Student: A tryptophan sits among the strands of this site on the DUF4189 domain-containing protein from Stenotrophomonas maltophilia. How does our 93-residue minibinder meet it?

Target: MSPRLLRSCWAEPAGQWHKTWGAIASSPSTNEAGVATGRATKEDAERVALEGCGMRAARDCRVLIAYRNQCAAWVVPQSQRNGARGGVASGKDLKEAIAQAQKICVDPAGTQCKVAYSACSEPVYEAF

Starting binder: QRARLDERMEELIRLMRREGVSFTEIFAFFRRDGLRDAVEPFERMIEWMKRNGASPRLIRHAEAIRRLLARSPNPQRVADQFASFIIQAVLRQ

Structure prediction before any mutation:
């Protein structure tokens, strides 16, 4: 008989992990932005991000990304002229999120885009 | 009350920019801001800034915000608002 019975007797959790949501919102007309991490629901993460984006009365805030139990990155071009395009992406970790965002970002001068924001929305442990 | 917090955050951002503080490094302290205590990451950020030679004026502004965060009924919202100010500062460069 395996000793697994002894492990299962004391292995019951005293709490549980909850995956959390993050979001990024922006206003294309004003360059305002808002973010959220660690939220229990997608809806709450999006609401908080939109609220932050609209703090200074921007009227065209929109969610760029919502993500769960992942990391996200927003990278921006260093040149601000025709053809410039930022990148927003998620991934399993910060390295992947940034790499994916860099693939989307276009700097007309050909230089590497700069990381404007990065975060992870990791699980949290809640005791019973 | 909100106007005072906004003013303090704006001044902190101006001082960080003037002193060359990396906003990417600052975001690192808030990556685990789940349903838990948002004050602890801000305290770690302040400690990091002290170790890296941040001016006493910058530290005083950060401490003032930390105290407001500690008394807030919704400290995660305050932390998210601070992160939003940082992103806005980056985008305006």
């Amino acid at each position: 008989m395996s000793p697994r019975l002894l492990r299962s007797c004391w292995a019951e959790p005293a709490g549980q992990w909850h995956k959390t949501w993050g979001a990024i919102a922006s206003s294309p007309s004003t360059n305002e932005a808002g973010v959220a991490t660690g939220r229990a629901t997608k809806e709450d993460a999006e609401r908080v991000a939109l609220e932050g984006c609209g703090m200074r009365a921007a009227r065209d805030c929109r969610v760029l990304i919502a993500y769960r139990n992942q990391c996200a990155a927003w990278v921006v071009p260093q040149s601000q002229r025709n053809g410039a395009r930022g990148g927003v992406a998620s991934g399993k970790d910060l390295k992947e999120a940034i790499a994916q965002a860099q693939k989307i970002c276009v700097d007309p001068a050909g230089t590497q885009c700069k990381v404007a924001y990065s975060a992870c929305s990791e699980p949290v442990y809640e005791a019973f | 009350q909100r106007a005072r917090l906004d003013e303090r955050m704006e001044e902190l951002i101006r001082l960080m920019r003037r002193e060359g503080v990396s906003f990417t490094e600052i975001f690192a302290f808030f990556r685990r801001d789940g349903l838990r205590d948002a004050v602890e990451p801000f305290e770690r950020m302040i400690e990091w800034m002290k170790r890296n030679g941040a001016s006493p004026r910058l530290i005083r502004h950060a401490e003032a915000i930390r105290r407001l965060l500690a008394r807030s009924p919704n400290p995660q919202r305050v932390a998210d608002q601070f992160a939003s100010f940082i992103i806005q500062a980056v985008l305006r460069q």

Tutor: All structures and binding outcomes here are computed, not measured. The binder's fifth helix rests I87 and L91 against that tryptophan, target W74, while its S84 hydrogen-bonds to the backbone of target V35. The binder's second helix and the following loop reach target Y117, S118 and E122. Each trial is compared with the baseline, the best design so far.

Student: What do F27→L and V90→T do together?

Tutor: Predicted binding is about the same, so neither is kept. Binder F27, in helix 2, lies against target Y117, and binder V90, in helix 5, against target A116. Their replacements only graze that strand, which suggests that neither original contact is essential.

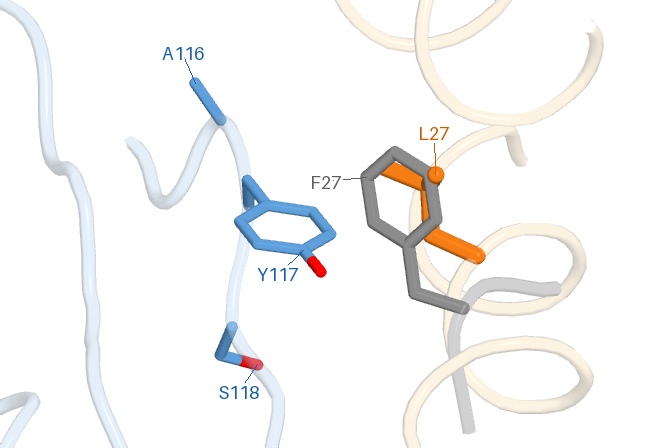
F27→L near target A116, Y117 and S118, with the old side chain gray, the new one orange and target residues blue. Dashes in these pictures mark polar contacts in a single prediction; a bond that most other predictions lack is treated as absent in the text.

Student: And L91→T, in helix 5?

Tutor: The variant is predicted to bind far more weakly and is dropped. Leucine nestles against target W74, whereas with threonine the binder has no reliable placement. A shorter, polar side chain probably covers this hydrophobic patch poorly.

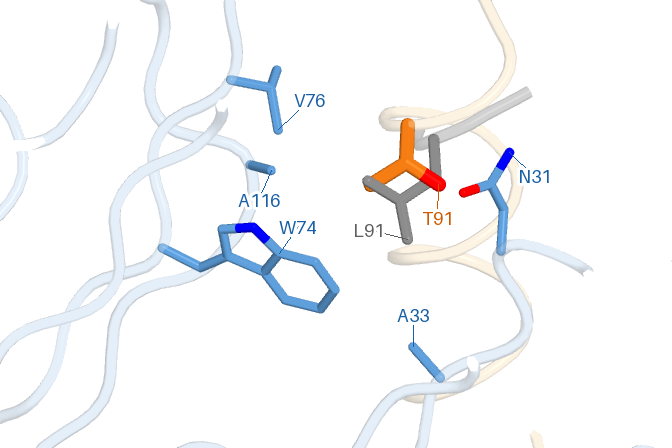
L91→T beside target A33, W74 and V76.

Student: What about Q76→M, at that helix's other end?

Tutor: It is predicted to bind more weakly, so glutamine stays. Binder Q76 lies along target R39, and the variant's position is uncertain. Methionine may be too greasy for these polar surroundings.

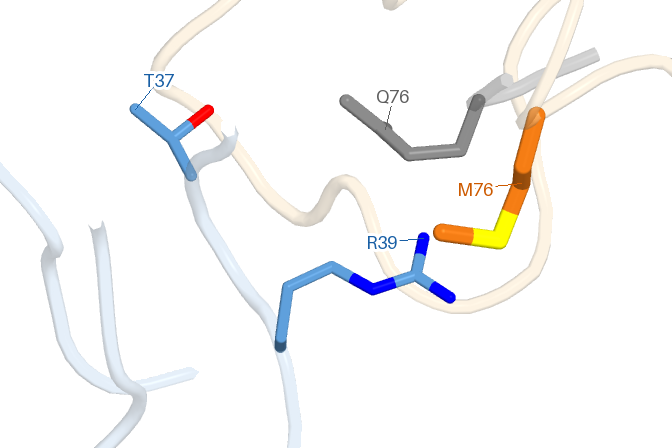
Q76→M with target T37 and R39.

Student: How does G34→L fare, in the loop after helix 2?

Tutor: With leucine, the design is predicted to bind more weakly and is set aside. Binder G34 has no consistent target contact, and the variant cannot be placed with confidence, so contacts offer no explanation. The loop may need glycine's flexibility.

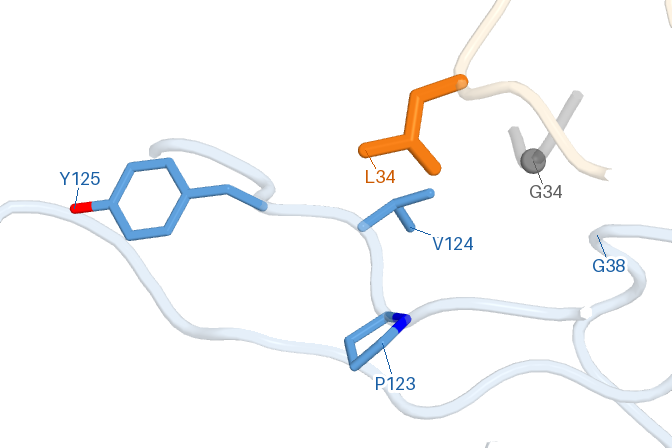
G34→L laid onto the earlier design's pose, near target G38, P123, V124 and Y125.

Student: What happens with F85→R and L91→P?

Tutor: The pair is predicted to bind more weakly, leaving the baseline unchanged. Binder F85 leans on target M55 and R56, and binder L91 on target W74; the variant has no dependable pose. Arginine could repel target R56 and proline could disrupt the helix, but this trial cannot separate their effects.

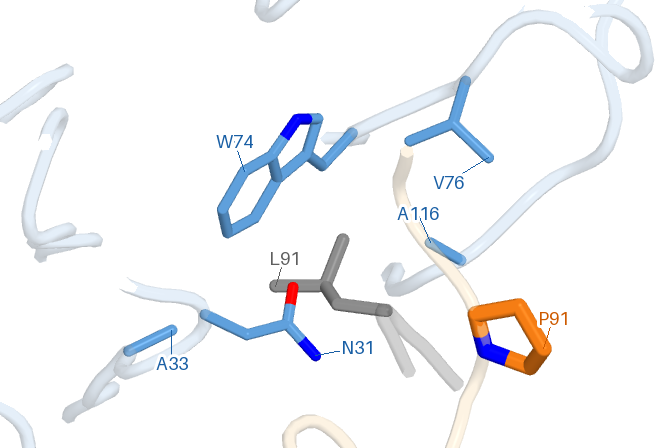
L91→P near target A33, W74 and V76.

Student: And E10→P, in helix 1?

Tutor: Predicted binding hardly moves, and glutamate is retained. The salt bridge to target R56 disappears, while binder S84 shifts its hydrogen bond from the backbone of target V35 to that of A33. The backbone of binder V90 also gains a bond to target K114. The bridge seems dispensable, or these shifts compensate.

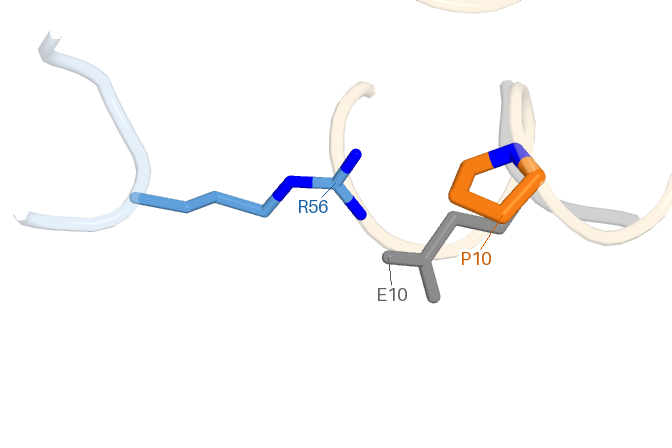
E10→P beside target R56.

Student: What does G34→S do?

Tutor: This design is predicted to bind more weakly, so glycine remains. As with leucine, a residue with no regular target partner is replaced and the pose becomes uncertain. Since even small serine is costly, backbone freedom is a likelier reason than bulk alone.

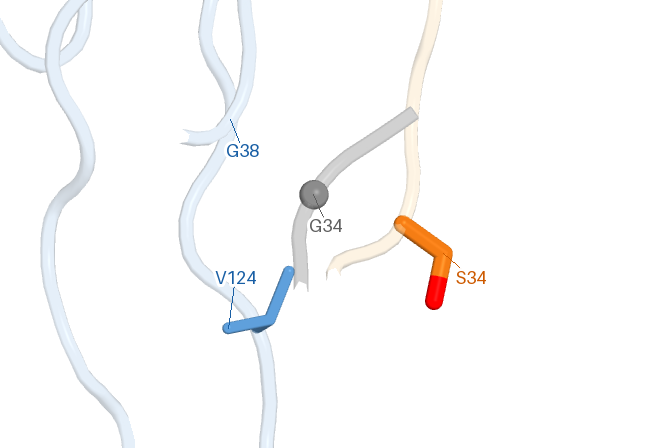
G34→S with target G38 and V124.

Student: How about S84→T, midway along helix 5?

Tutor: The prediction is roughly level with the baseline, which stands. Threonine preserves the hydrogen bond to the backbone of target V35 and adds contact with target G34 and G52. Those glycines apparently leave room for a methyl group, though binder Q88 stops resting against target E32.

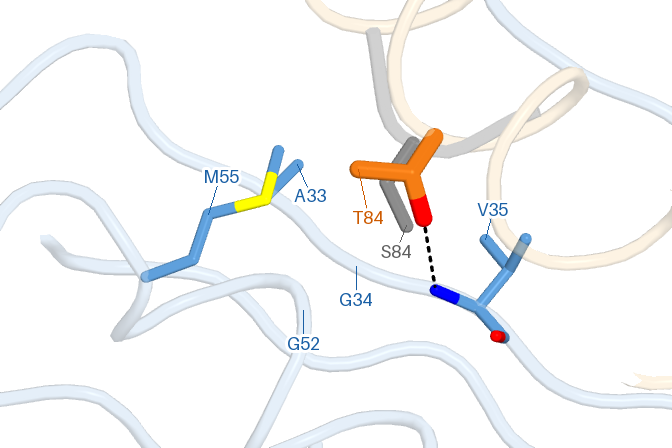
S84→T among target G34, V35 and G52.

Student: And Q81→N, one turn earlier?

Tutor: The shorter amide gives a design predicted to bind more weakly, and it is discarded. Binder Q81 only brushes target M55, yet the variant has no trustworthy placement. So faint a contact does not explain the loss.

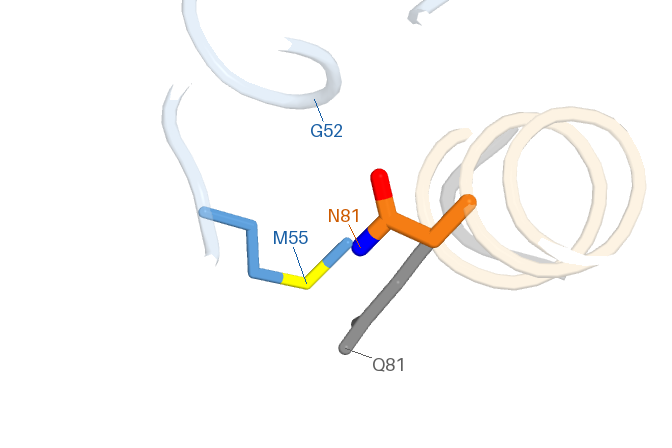
Q81→N near target G52 and M55.

Student: What comes of F27→Q?

Tutor: It is predicted to bind more tightly and becomes the baseline. Phenylalanine rested on target Y117; glutamine lies against both A116 and Y117. Binder R77, A83 and V90 gain contacts with target V48, Y117 and K114 respectively, while binder I87 loses target V35. A slender, polar side chain may suit this strand and let the binder settle differently.

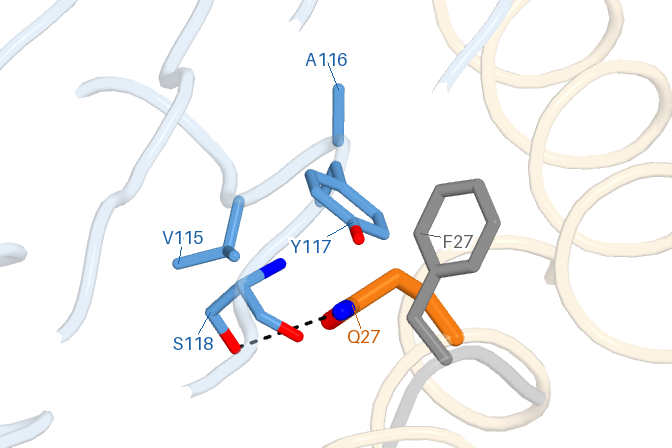
F27→Q along target V115 to S118, with the old binder laid onto the new pose.

Student: What about L35→Q, in the loop?

Tutor: There is no clear change in predicted binding, so leucine stays. It has no steady partner, and glutamine merely skims target E122. Binder Q27 trades its packing for hydrogen bonds to the backbone of target V115 and A116, without evident net benefit.

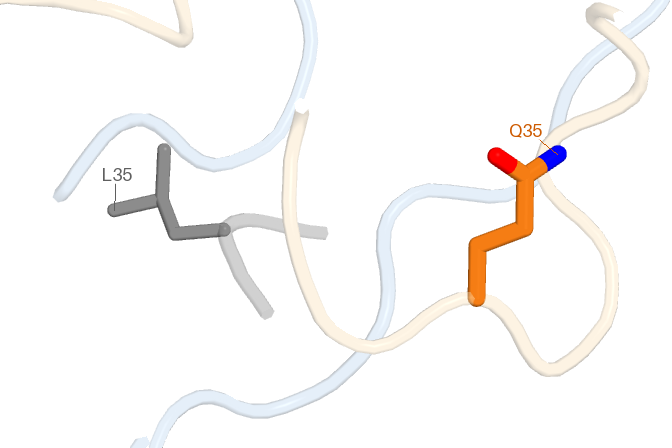
L35→Q with the old binder laid onto the new pose and no target residue near enough to draw.

Student: How does L91→F turn out?

Tutor: Phenylalanine yields a binder predicted to bind more weakly, and it is not kept. In this baseline, leucine touches target N31, W74 and V76. The ring retains W74 and V76 but loses N31. Together with the threonine result, that suggests shape matters here as well as hydrophobicity.

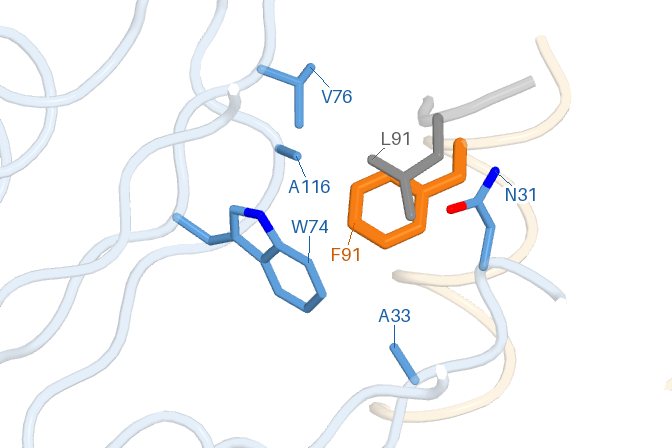
L91→F beside target N31, W74 and V76.

Student: And R32→H, in the loop?

Tutor: It is predicted to bind about as tightly, and arginine remains. Binder R32 now makes a backbone-to-backbone hydrogen bond with target C120, whereas histidine sits loosely by target T37, A119 and C120. That bond appears to contribute little in this arrangement.

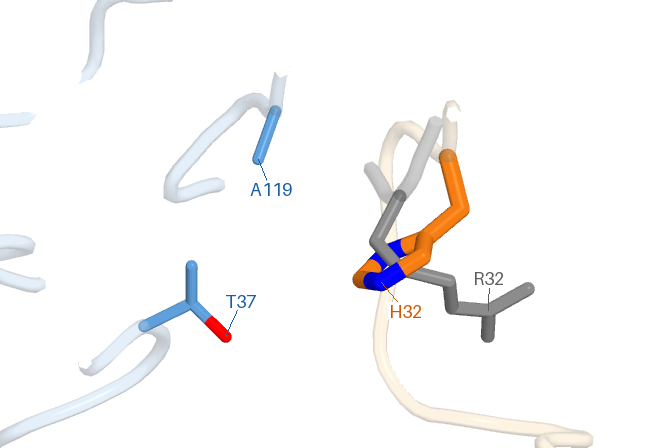
R32→H near target T37 and A119.

Student: What does Q88→L do on helix 5?

Tutor: Expected binding is essentially unchanged, as is the baseline. Glutamine hydrogen-bonds to target E32 and R56; leucine instead presses against target N31 and E32. Packing may make up for the lost polar bonds.

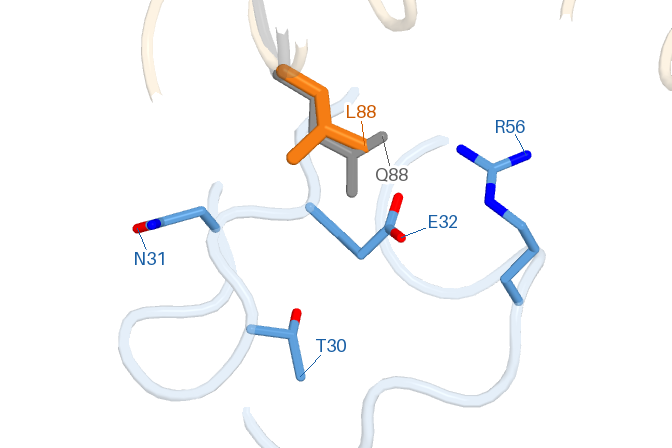
Q88→L with target N31, E32 and R56.

Student: And F85→Y?

Tutor: The two designs are predicted to bind similarly, so phenylalanine is retained. Either ring lies against target M55 and R56, and the added hydroxyl finds no new partner.

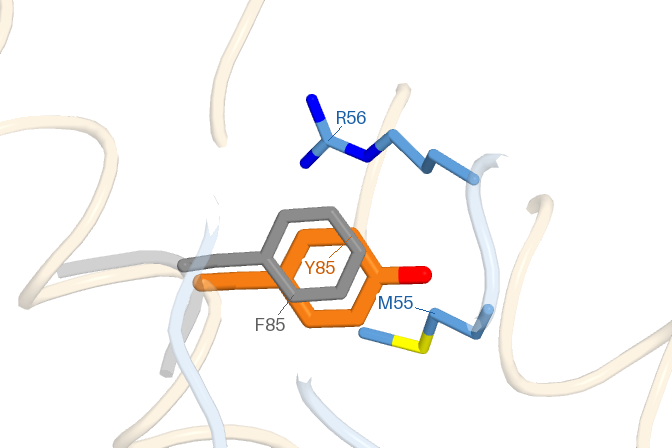
F85→Y beside target M55 and R56.

Student: What about N74→D with R92→N?

Tutor: Together they give a design predicted to bind more tightly, and both join the baseline. Binder N74, in the loop before helix 5, scarcely reaches target R39, while aspartate forms a salt bridge with it. At the helix's far end, binder position 92 swaps a hydrogen bond to the backbone of target T30 for one to target N31. Binder Q27 also switches from packing to bonding with the backbone of target V115 and A116. Charge pairing is a plausible contributor, but neither mutation is tested alone.

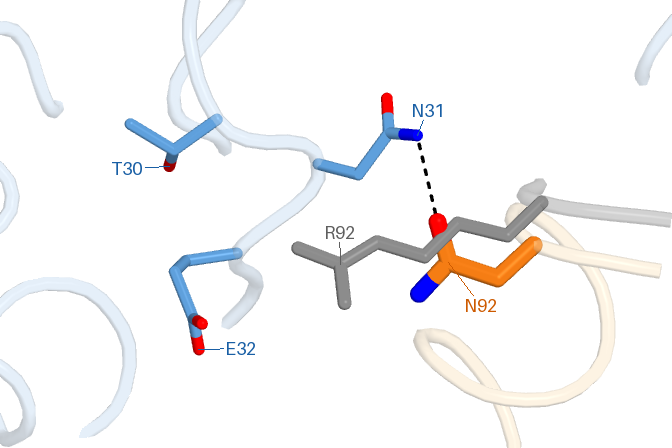
R92→N near target T30, N31 and E32.

Student: How does D33→G fare, in the loop after helix 2?

Tutor: It is predicted to bind far more tightly and is carried forward. Aspartate has no stable target contact, but glycine forms backbone-to-backbone hydrogen bonds with target C120 and E122. Binder R31 also pairs its backbone with target C120, and binder R32 gains a salt bridge to target E122. Some contacts go, including binder L91 on target W74 and binder V90 on target A116. Glycine probably lets the loop lie along the target backbone, and removing a negative charge near target E122 may help.

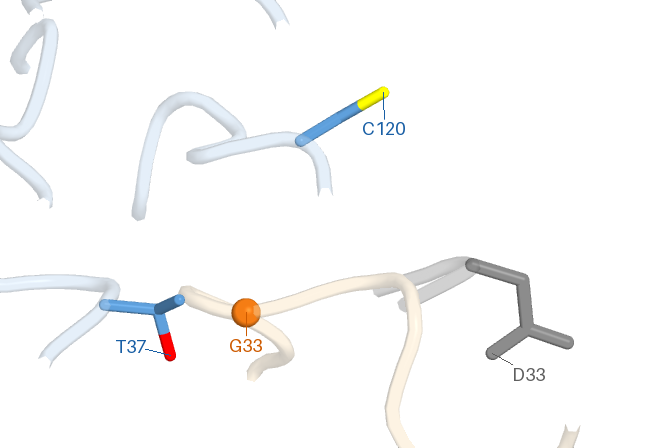
D33→G near target T37 and C120, with the old binder laid onto the new pose.

Student: Which design is best overall?

Tutor: The one carrying F27→Q, D33→G, N74→D and R92→N. It is predicted to bind far more tightly than the starting binder, with a confidently modelled interface.

Its sequence: QRARLDERMEELIRLMRREGVSFTEIQAFFRRGGLRDAVEPFERMIEWMKRNGASPRLIRHAEAIRRLLARSPDPQRVADQFASFIIQAVLNQ

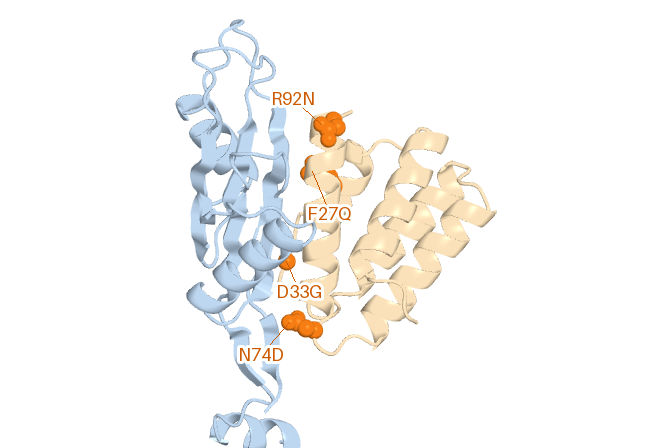
The whole final complex, with the target pale blue, the binder pale orange and side chains that differ from the start as orange spheres.

Student: So what does this target want from a binder?

Tutor: The predictions favor a helix covering the hydrophobic patch, with binder I87 against target A33, W74, A116 and Y117, and leucine at binder position 91 against target V76. Along that helix, serine or threonine at 84 bonds to the target backbone, phenylalanine or tyrosine at 85 covers target M55 and R56, and binder Q76 and D80 hydrogen-bond to target T37.

They also favor glycines at binder positions 33 and 34, in a loop that pairs with the backbone of target C120 and E122, and glutamine at binder position 27 beside target A116. Binder D74 and N92, facing target R39 and N31, are supported only as a pair. Binder positions 10, 32, 35 and 88 tolerate the replacements tried.

In the binder, the predictions argue against threonine or phenylalanine at 91, arginine at 85 combined with proline at 91, leucine or serine at 34, methionine at 76 and asparagine at 81.